# Tuning a minibinder against a response regulator

Our target is a response regulator transcription factor from a Chloroflexota bacterium.

Target sequence: MPQANYLLVSQNDALGQVLGHALNARWANLSTAQNSDEAFRYLERDQVEAIFVDARDVSECKPLRSRWRGPIVLLFNGDTKSAALRGYQIGADLALAIPCDSRELVARVRALTRRIALQPS

Starting minibinder: PTEKEIREGMIVLRKFLRNLKDSIDDAMDNPELALAYKKATERDYNMIAEYFISKGLPEILKILTEAYEKGQKLFSEIWEEYLKEKKKQ

Folding the sequences together gives this model.
């Protein structure tokens, strides 16, 4: 069985492949959804450790935050840097620049999931 | 600056401080990650400081910078101690 399940909200298949490759080194599974509605259908069937959101879809952070209590991580690049700041304002817990070292990615997500797992209610 | 700009800046500051604390906590338990956290925090700081400068939020920027500098020092100290322990092996 996989050690951790992650979900990416993105319409960009290339991002899903890059993120999936980076996460594979930790025995993780990455599933994808094109929007928050599809993400919620996935969440009806499976638990996930964190939801990643493509910065091009930063507006999806709001519906996700309203119904999902777990970690939300926004992934941005130089072209979508302003979305990172907006993501923080509408529900993201962490914004990560991509491309980045996979070790850095895993470390940042690990620290976030550790804190949120320890929060009451 | 407007009240909205101040409030938005405070939200971003809070997220940075929370993420910095998370990184320090994990680096203390996993010191081999201290340099990764230091680099990641530097990238966060550069983006957020630029934002605060552009919005004319110098008081919030000062708080951000002080926390950042203390965090960077801690990451370096954690890393240096890790290297000392590794050399004993």
């Amino acid at each position: 069985m996989p050690q951790a399940n992650y979900l990416l909200v993105s319409q960009n298949d290339a991002l899903g492949q890059v993120l999936g490759h980076a996460l594979n080194a930790r025995w993780a599974n990455l599933s994808t959804a094109q929007n928050s509605d599809e993400a919620f259908r996935y969440l009806e069937r499976d638990q996930v450790e964190a939801i990643f959101v493509d910065a091009r879809d930063v507006s999806e952070c709001k519906p996700l935050r309203s119904r999902w209590r777990g970690p939300i991580v926004l992934l941005f690049n130089g072209d979508t840097k302003s979305a990172a700041l907006r993501g923080y304002q509408i529900g993201a817990d962490l914004a990560l620049a991509i491309p980045c070292d996979s070790r850095e990615l895993v470390a940042r997500v690990r620290a976030l999931t550790r804190r949120i797992a320890l929060q009451p209610s | 600056p407007t009240e909205k700009e101040i409030r938005e800046g405070m939200i971003v500051l809070r997220k940075f401080l929370r993420n910095l604390k998370d990184s320090i906590d994990d680096a203390m338990d996993n010191p081999e990650l201290a340099l990764a956290y230091k680099k990641a925090t530097e990238r966060d700081y550069n983006m957020i400081a630029e934002y605060f400068i552009s919005k004319g939020l110098p008081e919030i920027l000062k708080i951000l910078t002080e926390a950042y500098e203390k965090g960077q020092k801690l990451f370096s100290e954690i890393w240096e101690e890790y290297l000392k322990e590794k050399k004993k092996q």

Every structure and every shift in binding here comes from a computational model, and none has been observed in an experiment.

## Beside the target's Q89, A107 and R110

Our first mutant is E8L/Y37H. On the binder's first helix, E8 rests against the target's Q89. On its second, Y37 lies across the target's A107, R108 and A111 and hydrogen-bonds to the A107 backbone.

For E8L/Y37H, the predicted call is better. L8 still meets Q89, while H37 keeps only the packing against A107. Elsewhere, binder N19 gains contact with target L94. Perhaps the smaller ring lets the helices settle differently, but we cannot divide the credit. Both changes enter our baseline, the best design so far.

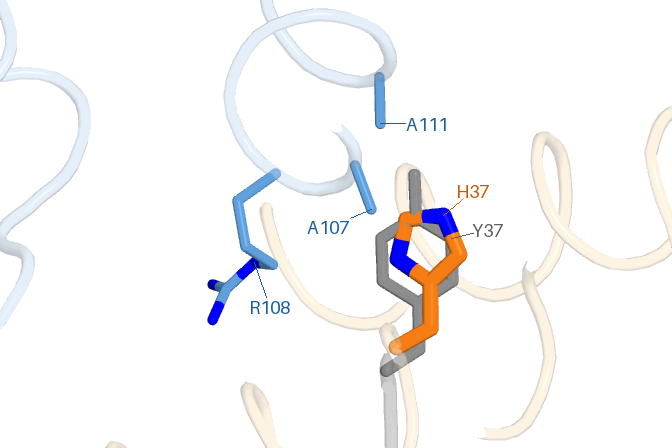
Y37H beside target A107, R108 and A111, with the old side chain in gray, the new in orange and target residues in blue. The close-ups each come from a single predicted structure, whose polar contacts are dashed; the text follows the consensus of the predictions, so the two can differ.

Next is L33N, at a leucine that leans on the target's R110. Regarding the target, this mutant is predicted to be a better binder than the baseline. N33 only grazes R110, but binder H37 now meets target R108, and binder A40 and R43 reach target E104 and the P99 backbone, respectively. A small polar residue may suit this charged neighborhood and let the second helix seat better. We keep L33N.

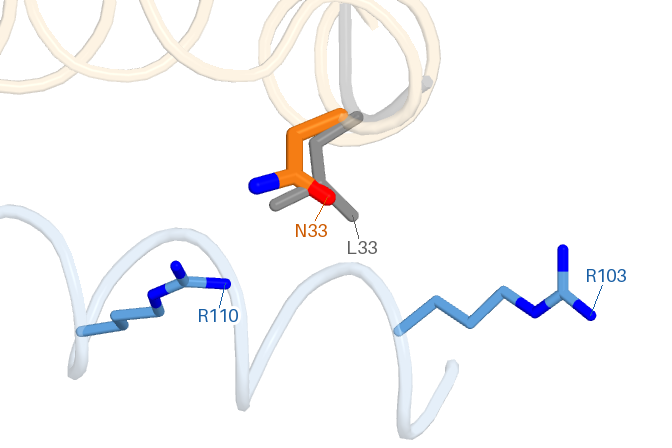
L33N with target R103 and R110.

Now take L8E/K39E, where L8 touches the target's Q89 and K39 touches its E104. All told, this mutant is expected to bind far more weakly. E8 still reaches Q89, but binder I11 and V12 lose their contacts with target Y88 and L85. E39 puts a negative charge beside E104, so repulsion is a likely contributor. The baseline stays.

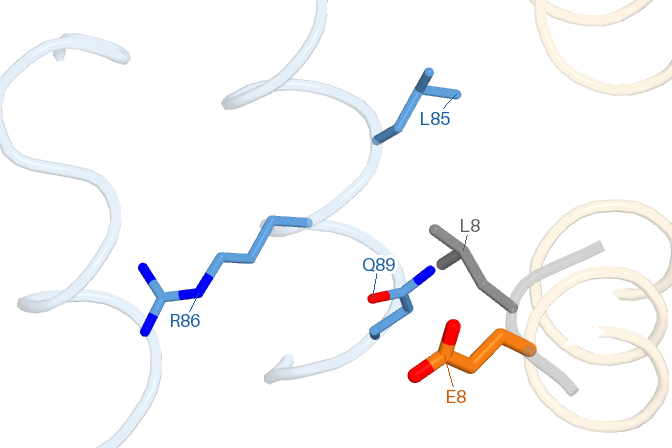
L8E with target L85, R86 and Q89.

## Around the target's Y88 and R108

L8T/K15I changes the leucine beside the target's Q89, along with a lysine that lies against the target's Y88, hydrogen-bonds to its A92 backbone and forms a salt bridge with its D93.

The predicted effect on binding is negative. T8 adds a hydrogen bond to Q89, and binder R18 takes up a bridge to D93, but I15 keeps only the Y88 contact. Lysine offers both a greasy stem and a charged tip, and losing the tip may be part of the cost.

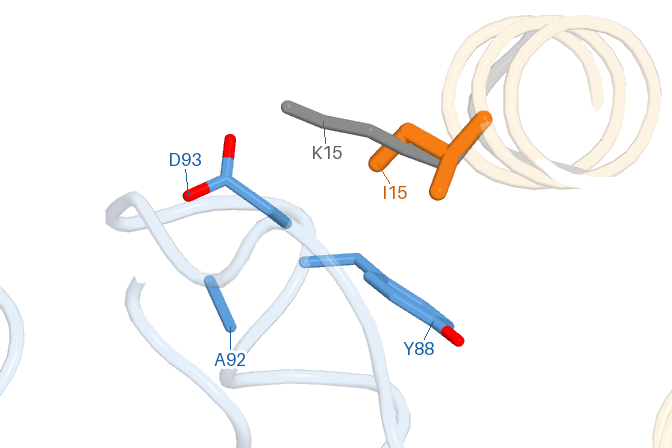
K15I with target Y88, A92 and D93.

In L8I/T41E, we again change the leucine at the target's Q89, together with a threonine that just brushes its R108. The computed call is worse. E41 makes a salt bridge to R108 and I8 retains Q89, yet binder I11 and V12 come away from target L85, Y88 and Q89. The new bridge apparently does not pay for the lost packing.

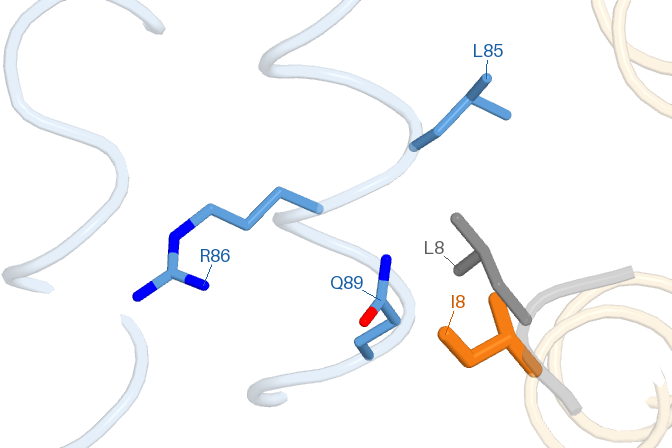
L8I with target L85, R86 and Q89.

What about V12M/D44E? V12 sits against the target's L85, and D44 pairs with its R108. This mutant is modelled as a worse binder than the baseline. Both longer side chains keep their partners and also reach the target's Y88. However, binder A40 loses target E104, and binder R43 loses its hydrogen bond to target P99. The extra length may nudge the second helix out of place.

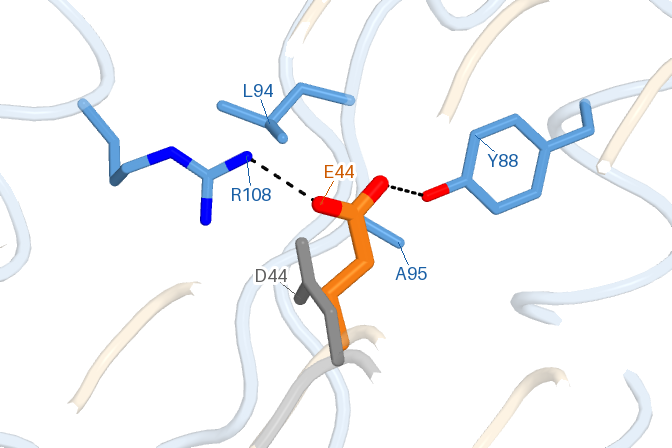
D44E with target Y88, L94, A95 and R108.

## Along the binder's first helix

R18E reverses the charge of an arginine that lies against the target's R115, positive beside positive. All told, it is predicted to bind no differently. E18 hardly reaches R115, and binder K15 loses its hydrogen bond to the target's A92. Any relief from repulsion may be small or offset, and we do not adopt the change here.

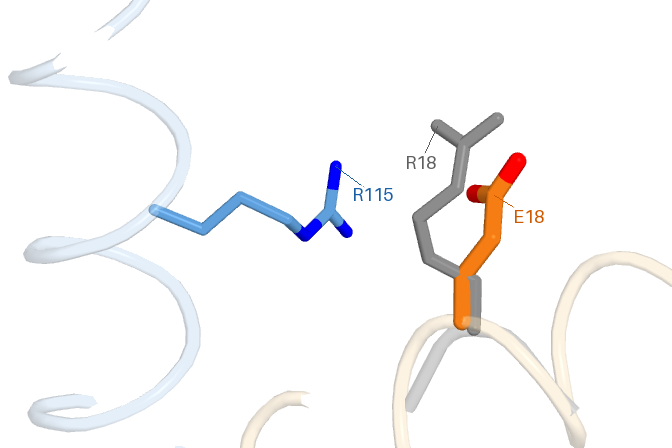
R18E with target R115.

S23W replaces a serine in light contact with the target's R108 and A111. The computed effect on binding is strongly negative. The tryptophan finds no lasting contact with the target, while binder N19, D22 and K39 lose their packing against target L94, A111 and E104, respectively. The ring probably cannot fit without disturbing its neighbors.

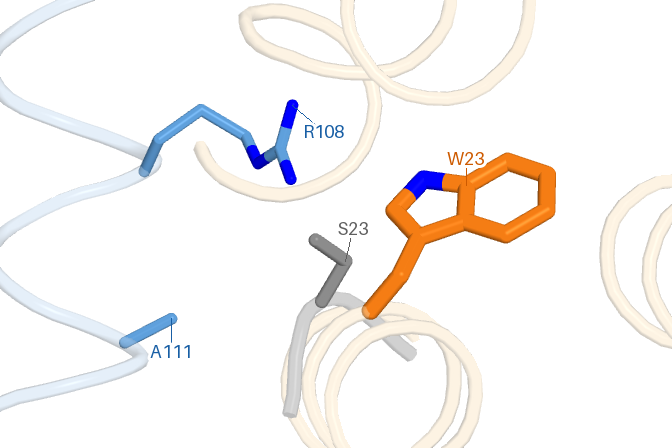
S23W with target R108 and A111.

V12Y changes the valine that rests on the target's L85. The predicted call is worse. Y12 keeps L85, adds the target's Y88 and hydrogen-bonds to its Q89, but binder I11 loses those same two partners. As with methionine here, a larger side chain seems to gain contacts at its neighbor's expense.

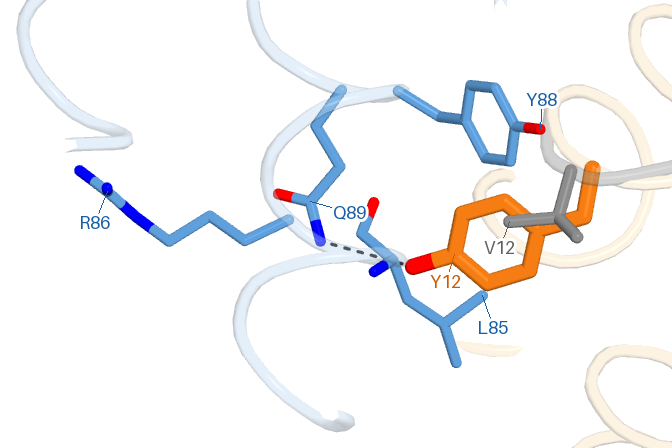
V12Y with target L85, R86, Y88 and Q89.

With L8Y/T41I, we return to the leucine against the target's Q89 and the threonine at the edge of its R108. We get a worse predicted binder than the baseline. Each new residue touches much what the old one does, but binder I11 again leaves target Y88 and Q89. Every replacement of L8 so far comes with lost packing at I11, which suggests that leucine's shape matters, although none is a lone change.

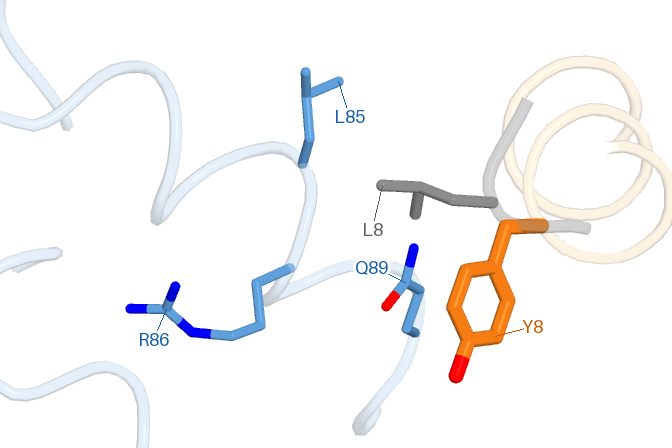
L8Y with target L85, R86 and Q89.

## Facing the target's R108, A111 and R115

S23Y puts a tyrosine where serine skims the target's R108 and A111. All told, this mutant is expected to bind much more weakly. Y23 does contact both residues, and even hydrogen-bonds to R108. But binder N19 and K39 lose target L94 and E104, just as they do with tryptophan. The shared losses point to crowding, whether or not the ring finds partners of its own.

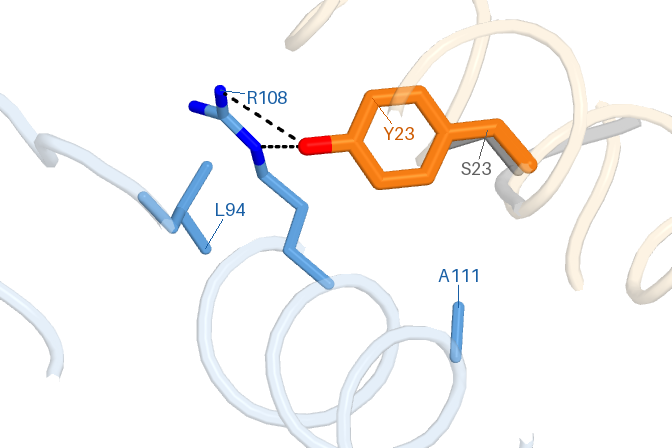
S23Y with target L94, R108 and A111.

Now consider D22Q/S23Q/K39M/T41P. D22 lies against the target's A111 and forms a salt bridge with its R115, K39 meets its E104, and S23 and T41 lightly touch its R108.

The modelled effect on binding is strongly negative. Q22 contacts target A111 and L112 but makes no bridge, Q23 presses on R108, and M39 scarcely reaches E104. P41 stays marginal to the interface, though proline tends to disrupt a helix. Lost charges, crowding and backbone strain could all contribute.

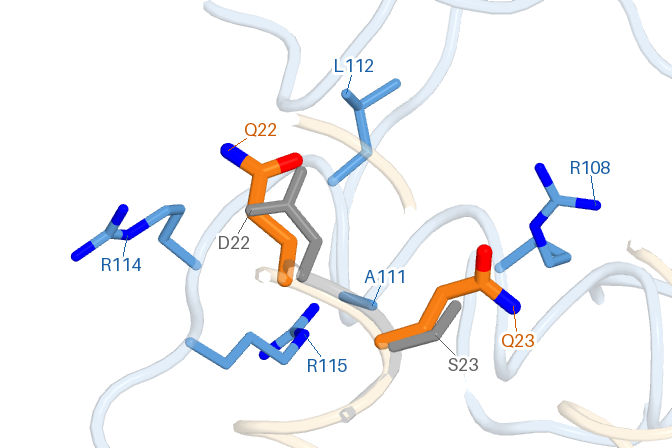
D22Q and S23Q with target R108, A111, L112, R114 and R115.

R18W/D22V/D44Y/M47I spans both contacting helices. R18 and D22 meet the target's R115, D44 pairs with its R108, and M47 nestles against its F76, K81 and L85.

The computed call is far worse. W18 finds target L112 and I116, V22 stays against A111 and R115, Y44 moves to target Y88 and A95, and I47 keeps F76 and K81. Both aspartate salt bridges are gone, though, and hydrophobic contact seems a poor substitute on this arginine-rich surface.

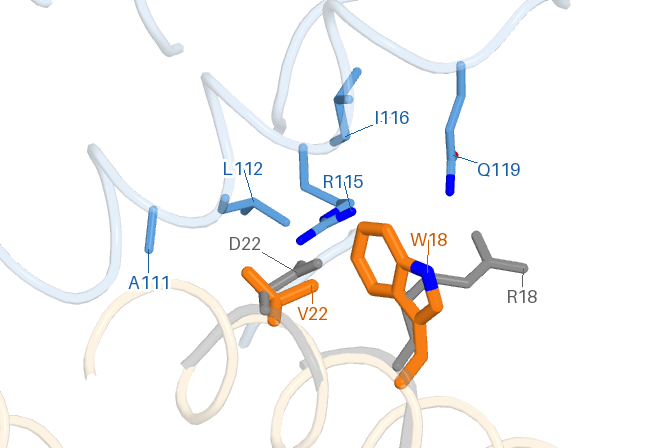
D22V and R18W with target A111, L112, R115, I116 and Q119.

D22G/S23A shortens the aspartate paired with the target's R115 and the serine near its R108 and A111. This mutant is predicted to be a far worse binder than the baseline. G22 makes only faint contact, and A23 makes none that lasts. The missing salt bridge and glycine's flexibility in a helix are plausible causes, though the serine hydroxyl may matter too.

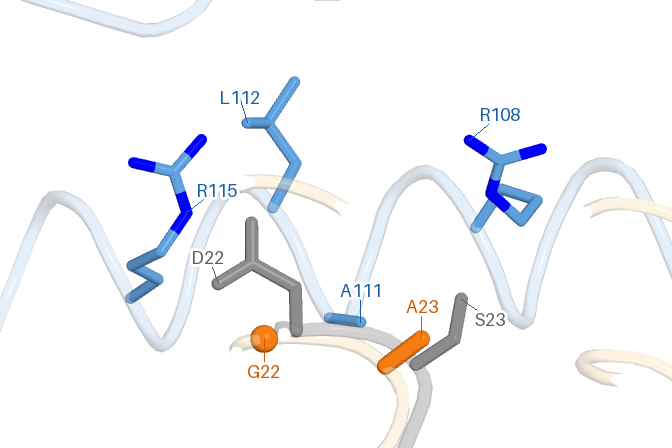
D22G and S23A with target R108, A111, L112 and R115.

Next comes N19E/D26G. N19 hydrogen-bonds to the backbone of the target's D93 and touches its L94, while D26 rests on its A111 and pairs with its R114.

All told, the modelled binding is far weaker. E19 keeps L94 and gains a hydrogen bond to target Y88 and a bridge to target R108, but loses the backbone bond. G26 has no stable contact. Glutamate cannot donate a hydrogen bond as asparagine can, and glycine may loosen the helix, so either change could be responsible.

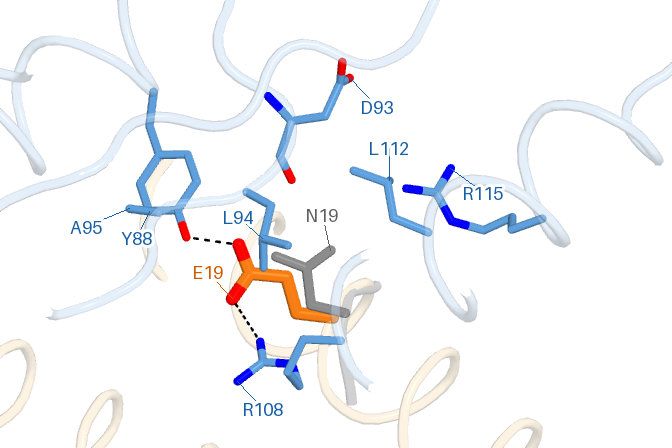
N19E with target Y88, D93, L94, A95, R108, L112 and R115.

## Near the target's K81, R114 and R115

R18K exchanges one positive residue for another beside the target's R115. The predicted effect on binding is neutral. K18 keeps both the packing and the like-charge pairing, so there is presumably little for the target to distinguish. The baseline stays.

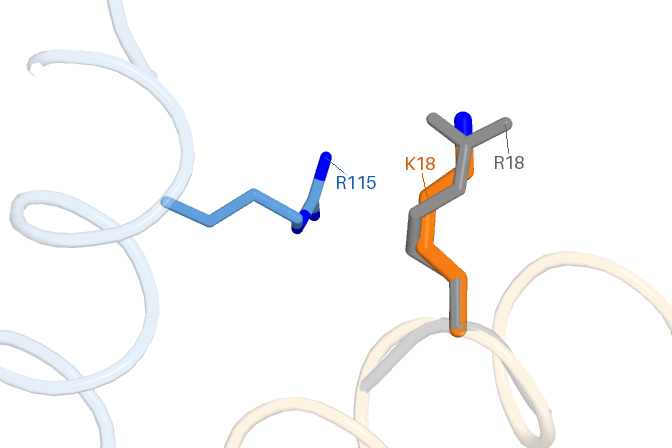
R18K with target R115.

D26V/M47E changes the aspartate at the target's A111 and R114 and the methionine at its F76, K81 and L85. The computed call is no real difference. The binder shifts on the target, with V26 now against target A107 and R108, and E47 against target S82. The bridges to R114 disappear, while binder N19 gains hydrogen bonds to target Y88 and R115. The new arrangement may compensate for the losses, but we do not carry it forward.

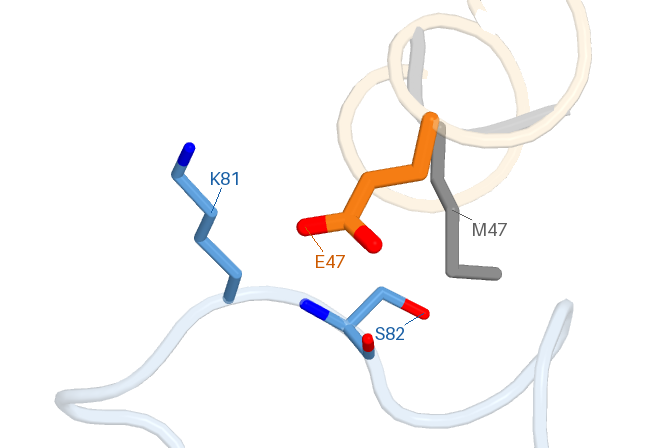
M47E with target K81 and S82, with the old binder laid onto the new pose.

Now take R18E/D29M/F75L/E77K. R18 lies beside the target's R115, and D29 forms a salt bridge with its R114. F75 and E77, on the binder's third helix, have no regular contact with the target.

This mutant is predicted to be a better binder than the baseline. This time E18 does form a salt bridge with R115, and M29 lies along R114, which still pairs with binder D26. L75 and K77 remain off the interface, so contacts cannot explain any part they play. Since R18E alone is neutral, the gain probably needs at least one of its companions. We keep all four changes.

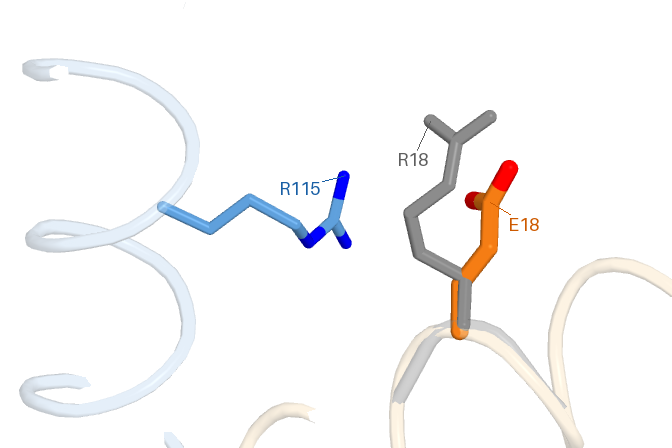
R18E beside target R115.

## The interface as a whole

Our best design carries E8L/R18E/D29M/L33N/Y37H/F75L/E77K. It is predicted to bind far better than the starting design, and its interface is modelled with confidence.

Final sequence: PTEKEIRLGMIVLRKFLENLKDSIDDAMMNPENALAHKKATERDYNMIAEYFISKGLPEILKILTEAYEKGQKLLSKIWEEYLKEKKKQ

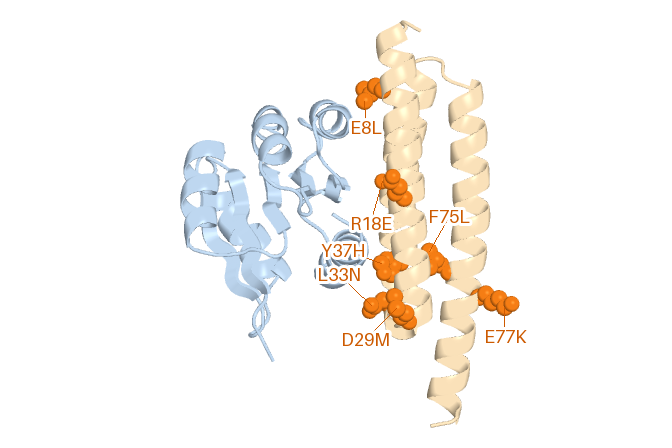
The final complex, with the target in pale blue, the binder in pale orange and the side chains that differ from the start as orange spheres.

So what does this target want? The predictions favor acidic binder residues facing its arginines: D22 and E18 at R115, D26 at R114, and D44 at R108. The target's E104 is matched by the binder's positive K39 and R43, and its K81 by binder E50. Binder K15 supplies a positive tip for the target's D93, and binder N19 offers an amide to that residue's backbone.

Around the target's L85, Y88 and Q89, the predictions favor moderately sized hydrophobic side chains, the binder's L8, I11 and V12. Binder Y51 also covers L85, and binder M47 meets target F76 and K81. Asparagine is preferred to leucine at binder position 33, the only gain traced to a single change, while H37 and M29 arrive as parts of favorable combinations.

The predictions argue most clearly against large rings at binder positions 12 and 23. With less certainty, because the changes come in groups, they also disfavor removing D22, replacing L8, placing an acid at position 39, and putting glycine or proline in the contacting helices. Above all, they favor side chains that leave their neighbors' contacts intact, since several mutants gain a hydrogen bond or a salt bridge and are still expected to bind more weakly.